Engineer: The target is an archaeal mannose-6-phosphate isomerase: MKTNAQNAGNGPKAKRARHSKKHPEPKTDVRPWGKFEEYATNRKVTVKIITVKKGGVLSLQSHKNREEHWVCLDNGLTAIIGNRKIPLRKGQLVIVPKGAKHRMIAKREARFLEISLGHFDENDIVRYEDRYGRAK

The starting nanobody, numbered sequentially along its chain, is: QVQLQESGGGLVQAGGSLRLSCAASGSISSMILLGWYRQAPGKLRELVAAIIIGDKIIYADSVKGRFTISRDNAKNTVYLQMNSLKAEDTAVYYCNAMDIENDRLQKYWGQGTQVTVSS

In silico complex, binder last:
């Protein structure tokens, strides 16, 4: 089955996502009729809508233990991911792989949806540049 | 794992109305995003409307005030009510959904339904 959405290009009181417990390794249970493998774990998923002010430039950062999926919600955003500079259209999805340097830049006030998959840890964040905190 | 099927497209006169439906083969209640995109000939696919995590709704500027996205979780169906249609709304309309399954982001697309607005 083919889809035309190769990328990307395809209320204020959101219900909380349910905690889904996922086992880190599969648990195998063997029965007379066969077996099942259980991959249930407690996985951390963080979903944010991020509003960036006109002219805003987020920190250039990376993290090893999370990947991020960004959906552009308003025109005016440019994603920097690794060495790529990607002007985003409303509705476009881009992926920030684990370990990739990334930042978001806004020409006008604009929002994006950030779906972060993996373990969140403030100590996992490496910040390379921070316009607002005076990099030295 | 989730299949999406659009219906309700067709030919309509300018100024008219049309309601699109998107039936999902599974639950939509916990989806991160439920949305409608469209693609006109020679143009890139663009977002029309989306319901994002819970009940936050966004619309393309070109359709605000004319289109309404909604959903019925009991029927696993997403709707797009399109009023005051214009020739510029002629496009194939695609249903889109995003969900987290087994620590992966899953993205689902329907096959599309044609909307043609005659002047």
């Amino acid at each position: 089955m083919k889809t035309n959405a190769q990328n990307a290009g395809n209320g204020p009181k959101a219900k909380r996502a349910r905690h889904s417990k996922k086992h880190p390794e599969p648990k195998t249970d063997v029965r007379p009729w066969g077996k099942f493998e259980e991959y249930a774990t407690n996985r951390k998923v963080t979903v944010k809508i991020i509003t960036v002010k006109k002219g805003g430039v987020l920190s250039l950062q990376s993290h090893k233990n999370r990947e991020e999926h960004w959906v552009c919600l308003d025109n005016g955003l440019t994603a920097i991911i690794g060495n790529r500079k990607i002007p985003l259209r409303k509705g476009q999805l881009v992926i920030v792989p684990k370990g990739a340097k990334h930042r978001m830049i806004a020409k006008r006030e604009a929002r994006f949806l950030e779906i972060s998959l993996g373990h969140f840890d403030e100590n996992d964040i490496v910040r390379y540049e921070d316009r607002y905190g005076r990099a030295k | 794992q989730v299949q999406l099927q659009e219906s309700g497209g067709g030919l309509v006169q300018a100024g008219g109305s049309l309601r699109l439906s998107c039936a999902a083969s599974g639950s939509i209640s916990s989806m991160i995003l439920l949305g409608w995109y469209r693609q006109a000939p020679g143009k890139l696919r663009e977002l029309v409307a989306a319901i994002i995590i819970g009940d936050k709704i966004i619309y393309a500027d070109s359709v605000k005030g004319r289109f309404t996205i909604s959903r019925d979780n009991a029927k696993n169906t997403v709707y797009l009510q399109m009023n005051s249609l214009k020739a510029e709304d002629t496009a194939v309309y695609y249903c889109n959904a995003m969900d987290i399954e087994n620590d992966r982001l899953q993205k689902y697309w329907g096959q599309g339904t044609q909307v043609t607005v005659s002047s």

Analyst: All structures and effects of substitutions here are inferred by computation, not measured.

Engineer: How would binding shift with I to Y at position 58, in CDR2, where the binder's isoleucine rests on target L73?

Analyst: It would likely weaken. Tyrosine keeps L73 and reaches target R111, but the binder shifts, and its L47 loses target K90. The ring may be too bulky for the original fit.

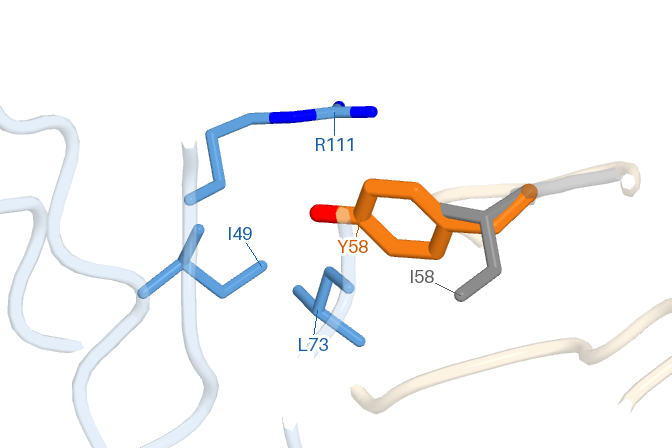
I to Y at position 58 near target I49, L73 and R111, with the old side chain gray, the new one orange and target residues blue. In every panel, a dashed line is a polar contact in that particular model; some don't hold up in repeat predictions, and the text doesn't count them.

Engineer: Do I to T at position 53, K to W at position 56 and L to F at position 105 favour binding? The originals touch target V47, I49, and H69 with I115, respectively.

Analyst: They are predicted to disfavour it strongly, and no reliable pose emerges. Polar threonine beside V47 or crowding by either ring could be responsible.

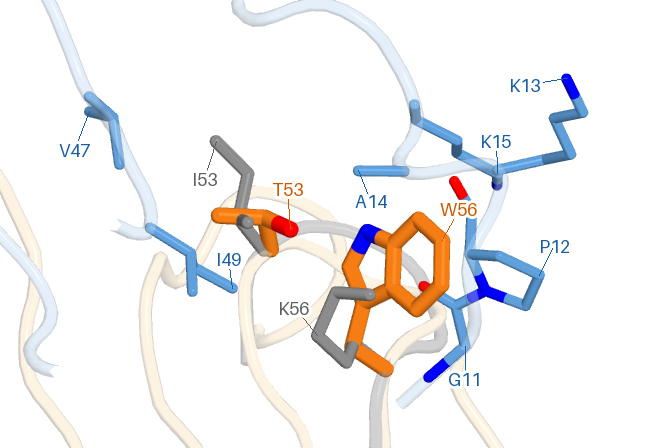
The substitutions at positions 53 and 56, with target V47 and I49.

Engineer: In CDR3, D103 grazes target R43 and L117, while L105 lies against H69 and I115. Do D to M at position 103 and L to F at position 105 make a weaker binder?

Analyst: Yes, weaker in the prediction. Methionine meets target K44 and phenylalanine adds L117, but the pose moves and binder M98 leaves target V71. The new contacts may come at the expense of the overall fit.

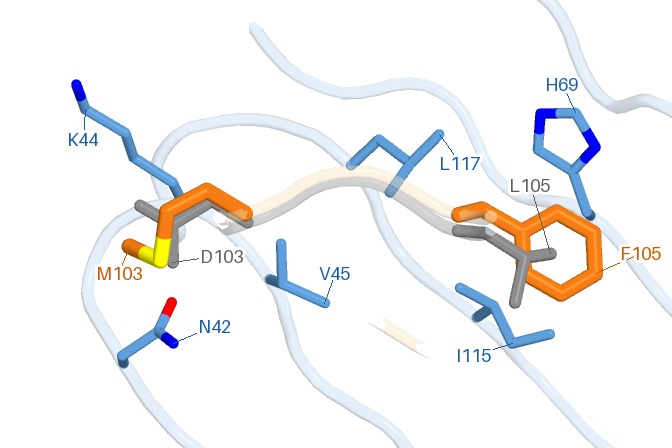
The substitutions at positions 103 and 105, with target K44, H69, I115 and L117.

Engineer: Is a variant with I to Y at position 32, I to W at position 58 and I to L at position 100 going to bind worse? Binder I32 contacts target V47, L113 and I115, I58 contacts L73, and I100 contacts V45.

Analyst: Yes, it is expected to be far worse, with no dependable placement. Large rings may overfill these aliphatic sites, as tyrosine at 58 already suggests, though no substitution is isolated here.

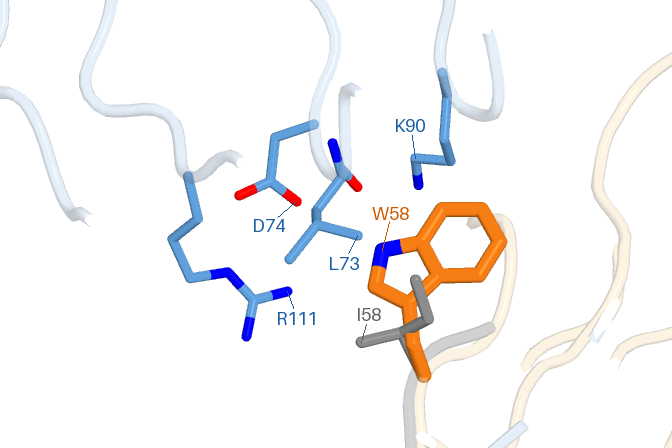
I to W at position 58, with target L73, K90 and R111.

Engineer: Is D to V at position 103 alone stronger or weaker than the running best? That aspartate only brushes target R43 and L117.

Analyst: Stronger, by prediction, so it becomes the running best. Valine packs against target K44 and L117, and in the adjusted pose binder I100 also reaches L117. A small nonpolar group probably suits that leucine and the lysine's hydrocarbon stem better than a carboxylate does.

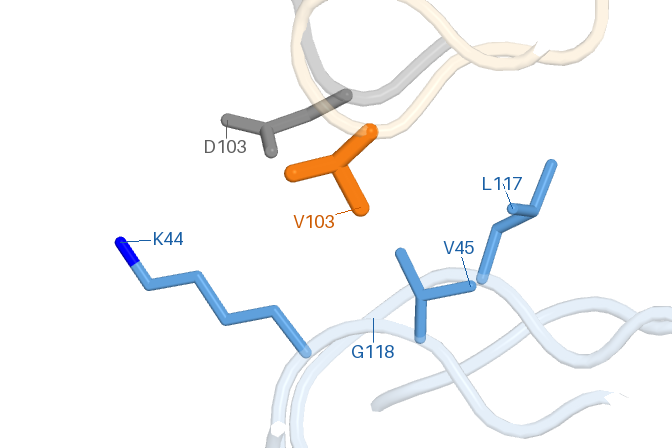
D to V at position 103, with target K44, V45 and L117.

Engineer: Do S to G at position 30 and D to L at position 99 improve complementarity? Neither binder residue has a lasting target contact.

Analyst: No, predicted binding worsens. The replacements make no lasting contact either, so the contacts leave this unexplained.

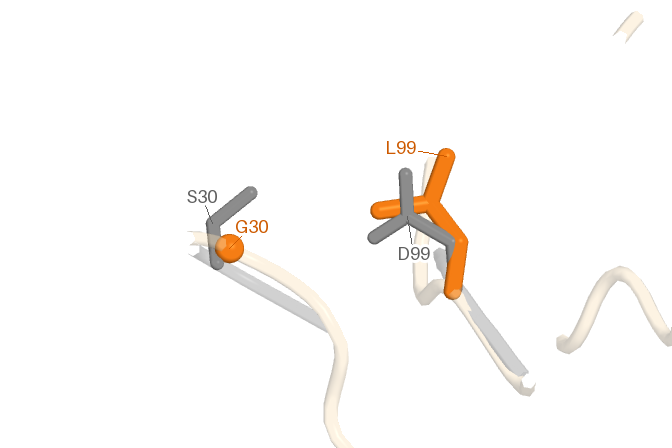
The substitutions at positions 30 and 99, with no target residue close enough to draw.

Engineer: What would happen to binding with I to K at position 52 and L to G at position 105? Binder I52 sits on target L113, and L105 on H69 and I115.

Analyst: It would probably weaken sharply, and the complex has no trustworthy pose. Lysine brings charge to a hydrophobic patch and glycine removes a packing side chain, so either could be costly.

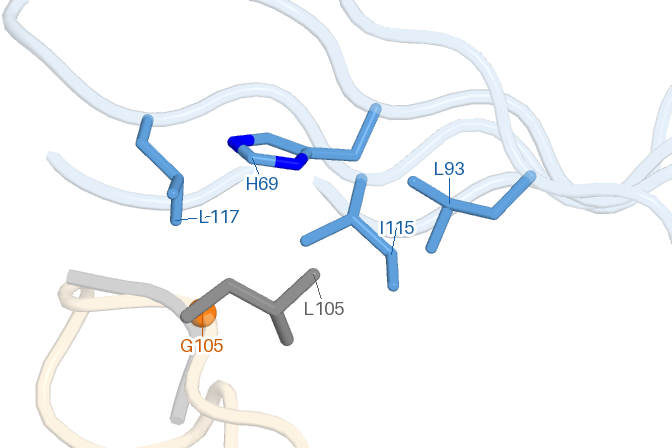
L to G at position 105, with target H69, L93, I115 and L117.

Engineer: Comment on I to L at position 52 with D to Q at position 55. Binder I52 touches target L113, while D55 has no consistent partner.

Analyst: The pair heavily disfavours modelled binding, leaving the placement uncertain. Leucine is as hydrophobic as isoleucine, so its different branching may matter, but the glutamine could also be the cause.

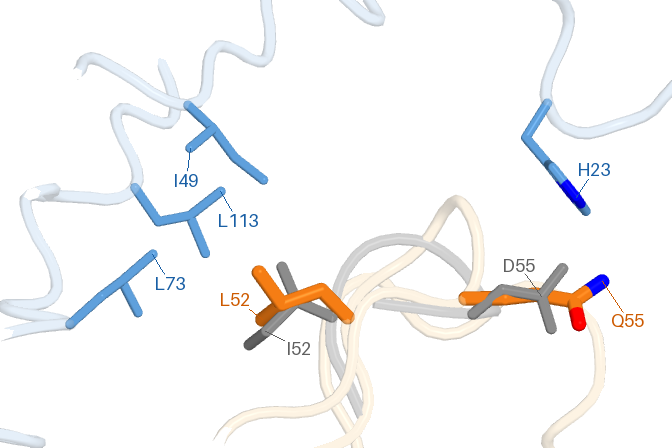
The substitutions at positions 52 and 55, with target H23, I49, L73 and L113.

Engineer: Does Q to Y at position 106, a CDR3 residue with no stable target contact, make a weaker binder?

Analyst: Yes, much weaker in the prediction, with no convincing pose. No lost glutamine contact explains it. Tyrosine might disturb the loop that presents the binder's neighbouring L105 and K107.

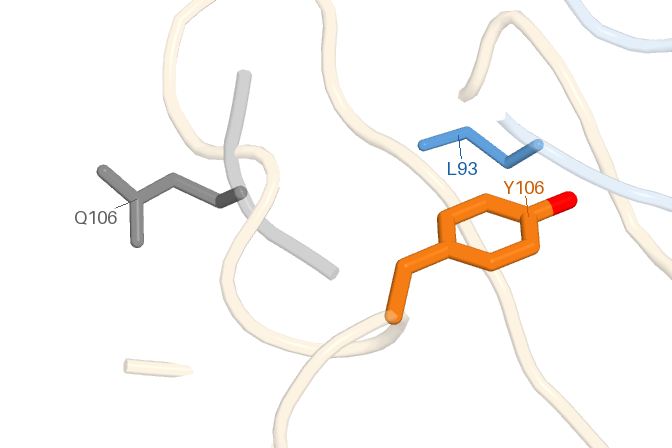
Q to Y at position 106, with target L93.

Engineer: Will I to L at position 100 with L to F at position 105 bind worse? Binder I100 covers target V45, I115 and L117, and L105 covers H69 and I115.

Analyst: Yes, predicted binding is worse. Phenylalanine gains L117 while binder residues 100 and 103 both lose it. Binder I52 also loses target L113, although K56 forms a salt bridge with target E37. The ring may displace its neighbours, but it never appears as a lone substitution.

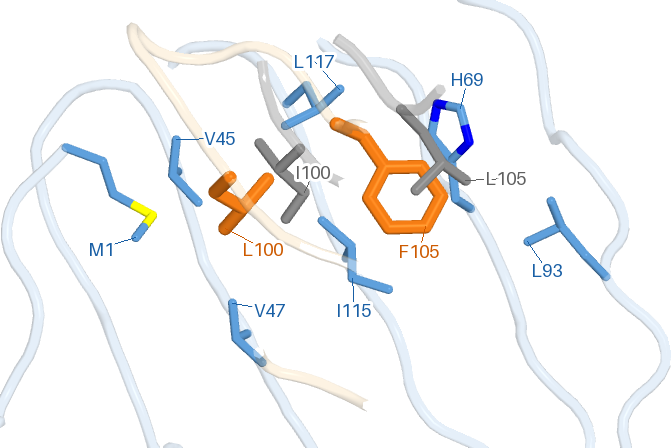
The substitutions at positions 100 and 105, with target V45, H69, I115 and L117.

Engineer: How does L to I at position 33 with I to P at position 100 compare with the running best? Binder L33 skims target V71, and I100 meets V45, I115 and L117.

Analyst: It is predicted to be far weaker and finds no reliable pose. Proline restricts the backbone and has less reach, which could undo CDR3 packing, though position 33 may contribute.

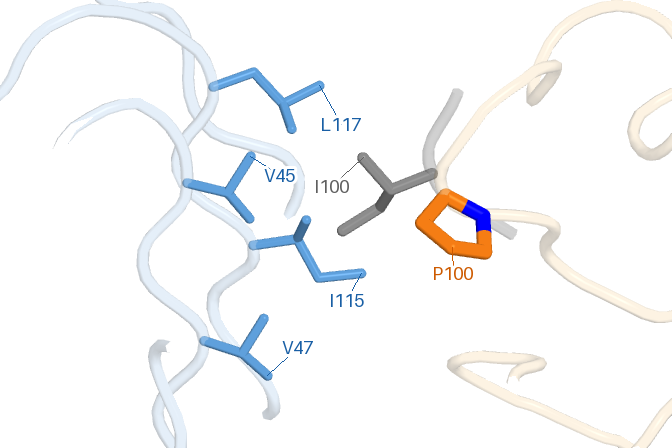
I to P at position 100, with target V45, I115 and L117.

Engineer: Is complementarity improved by D to E at position 55, I to F at position 100 and V to F at position 103? Binder D55 lacks a regular partner, I100 touches target V45, I115 and L117, and V103 touches K44 and L117.

Analyst: No, computed binding worsens greatly, and the pose is unresolved. Two rings plausibly crowd the space around L117, though the glutamate's effect cannot be separated.

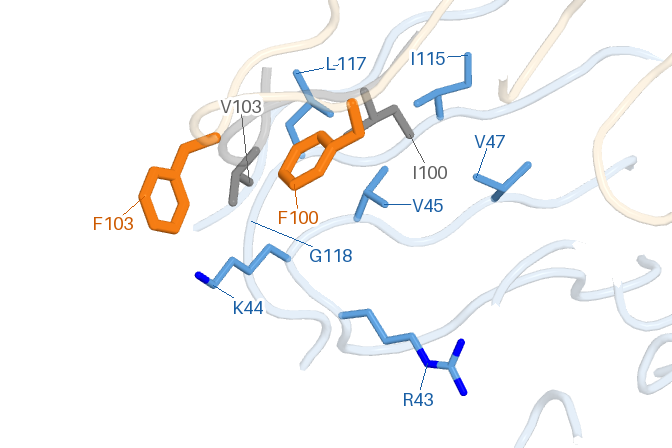
The phenylalanine substitutions at positions 100 and 103, with target K44, V45, I115 and L117.

Engineer: How would binding respond to S to G at position 30 with K to L at position 56? Binder S30 has no settled contact, and K56 leans on target I49.

Analyst: It would probably strengthen greatly, and this becomes the running best. The pose shifts and leucine packs against target R111, while glycine has no steady partner. Removing a positive charge near that arginine may help, but neither substitution is tested alone.

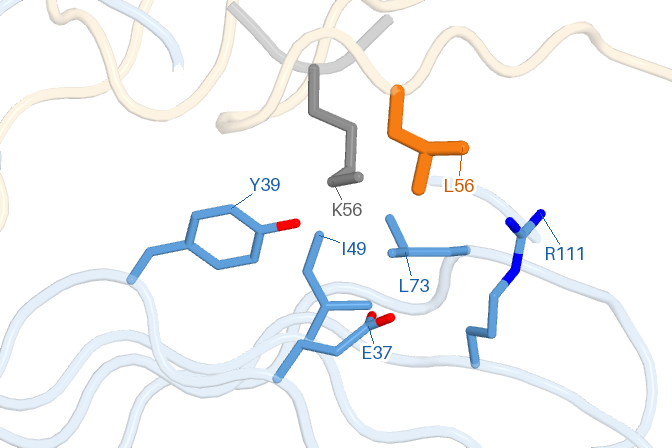
K to L at position 56, with target Y39, I49 and R111.

Engineer: Do D to N at position 55 and I to P at position 58 favour or disfavour binding? Binder D55 holds no steady contact, and I58 rests on target L73.

Analyst: They disfavour it in the prediction. Asparagine finds no partner, and proline only grazes target L73 and K90. Thinner packing on L73 is a plausible reason.

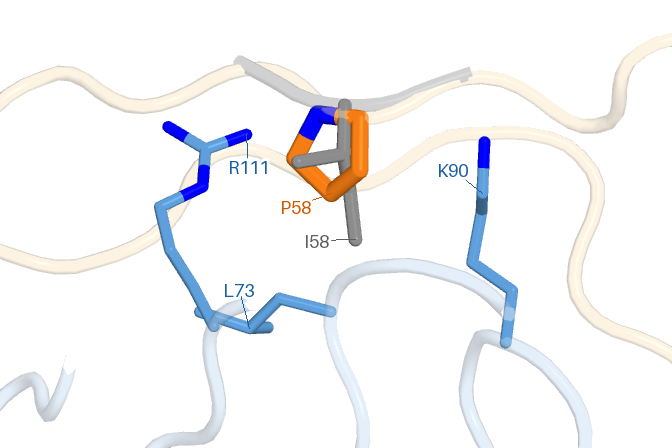
I to P at position 58, with target L73, K90 and R111.

Engineer: Do L to W at position 33, I to V at position 52 and I to L at position 53 weaken binding? Binder L33 hardly reaches target V71, I52 now touches I49, L73 and L113, and I53 touches Y39 and V47.

Analyst: No, predicted binding is stronger, and all three join the running best. Tryptophan spans target V71, L73 and G91, valine keeps only L113, and leucine adds I49 and L113. As the pose moves, binder I32 loses target L113 and M98 loses V71. The ring may fill unused space while CDR2 repacks, but the gain belongs to the set.

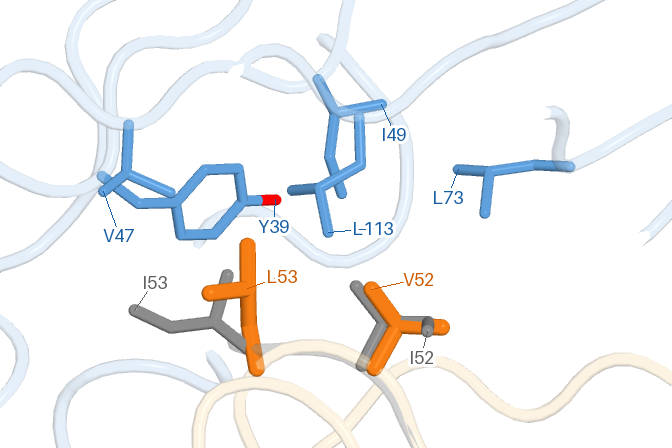
The substitutions at positions 52 and 53, with target Y39, V47, I49, L73 and L113.

Engineer: Is V to I at position 52 with D to K at position 55 going to bind worse? Binder V52 contacts target L113, and D55 has no persistent contact.

Analyst: No, it is expected to bind about equally, so the running best stays. Isoleucine regains target L73 and lysine forms a salt bridge with target E25, while binder L53 trades target L113 for H23. An exposed salt bridge may add little, and both branched residues seem acceptable at 52.

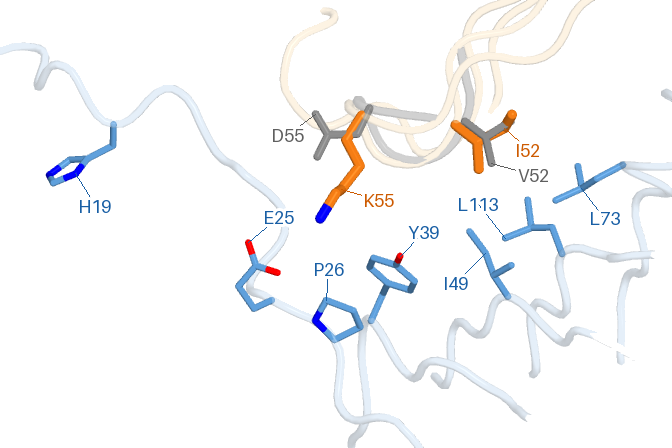
The substitutions at positions 52 and 55, with target E25, L73 and L113.

Engineer: Is G to A at position 30 with V to P at position 52 stronger or weaker than the running best? Binder G30 has no regular contact, and V52 sits against target L113.

Analyst: Weaker, as modelled. Alanine finds no steady partner and proline just brushes target L73. Binder W33 gains target L113 and M98 regains V71, but L53 loses I49 and L113, and I100 loses L117. Proline may distort CDR2.

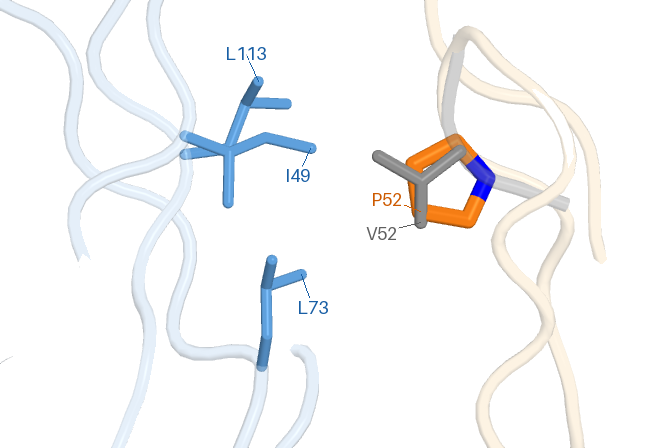
V to P at position 52, with target I49, L73 and L113.

Engineer: Does L to Q at position 56 improve complementarity? The binder's leucine lies along target R111.

Analyst: No, predicted binding is essentially unchanged, and leucine stays. Glutamine hydrogen-bonds to target Y39, while binder V52 loses target L113. Since both neutral residues serve, the earlier gain may owe more to removing lysine than to adding hydrophobicity.

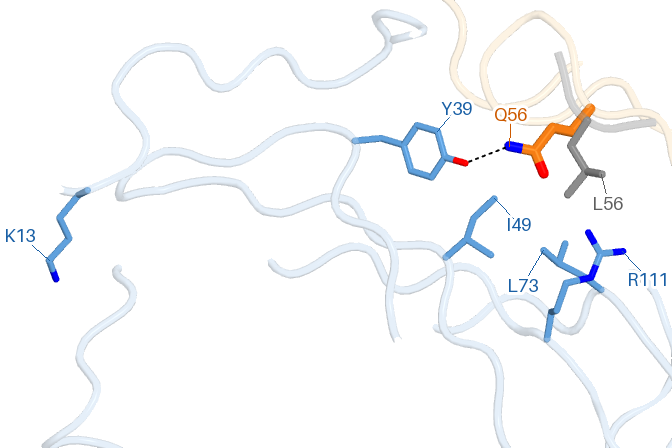
L to Q at position 56, with target Y39, I49 and R111.

Engineer: Which design comes out best overall?

Analyst: The one from round 15, carrying G30, W33, V52, L53, L56 and V103. It has a confidently modelled interface and far better predicted binding than the start: QVQLQESGGGLVQAGGSLRLSCAASGSISGMIWLGWYRQAPGKLRELVAAIVLGDLIIYADSVKGRFTISRDNAKNTVYLQMNSLKAEDTAVYYCNAMDIENVRLQKYWGQGTQVTVSS

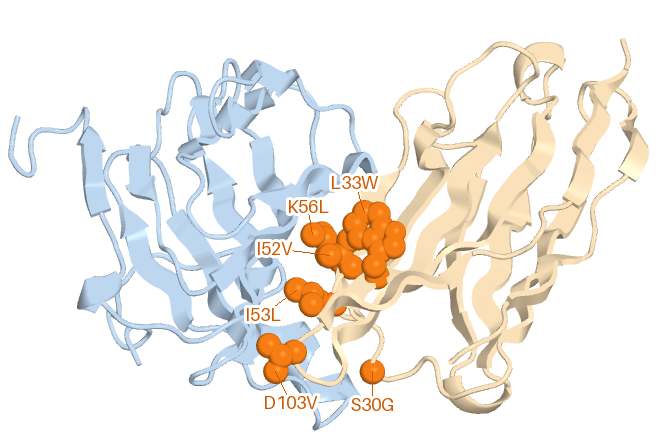
The final complex, with the target pale blue, the binder pale orange and side chains that differ from the start as orange spheres.

Engineer: What does this target want from a binder?

Analyst: The predictions favour close nonpolar packing across its strands. In CDR2, that means valine or isoleucine at 52 against target L113, leucine at 53 over Y39, V47 and I49, isoleucine at 58 on L73, and neutral leucine or glutamine at 56. In CDR1, I32 meets target I115, and a large ring fits at 33, over V71, L73 and G91. In CDR3, aliphatic I100, V103 and L105 cover target V45, I115 and L117.

Polar contacts hold the edge, though no round tests them. Binder Y37, R45 and Y59 hydrogen-bond to target G91, R89 and K90, respectively, and binder D61 forms a salt bridge with K90.

The predictions argue against tyrosine at 58 or 106. Less certainly, since these come with other substitutions, they disfavour rings at 32, 100, 103 and 105, proline at 52, 58 or 100, lysine or leucine at 52, and glycine at 105. An added contact does not reliably improve predicted binding, especially when neighbouring residues lose theirs.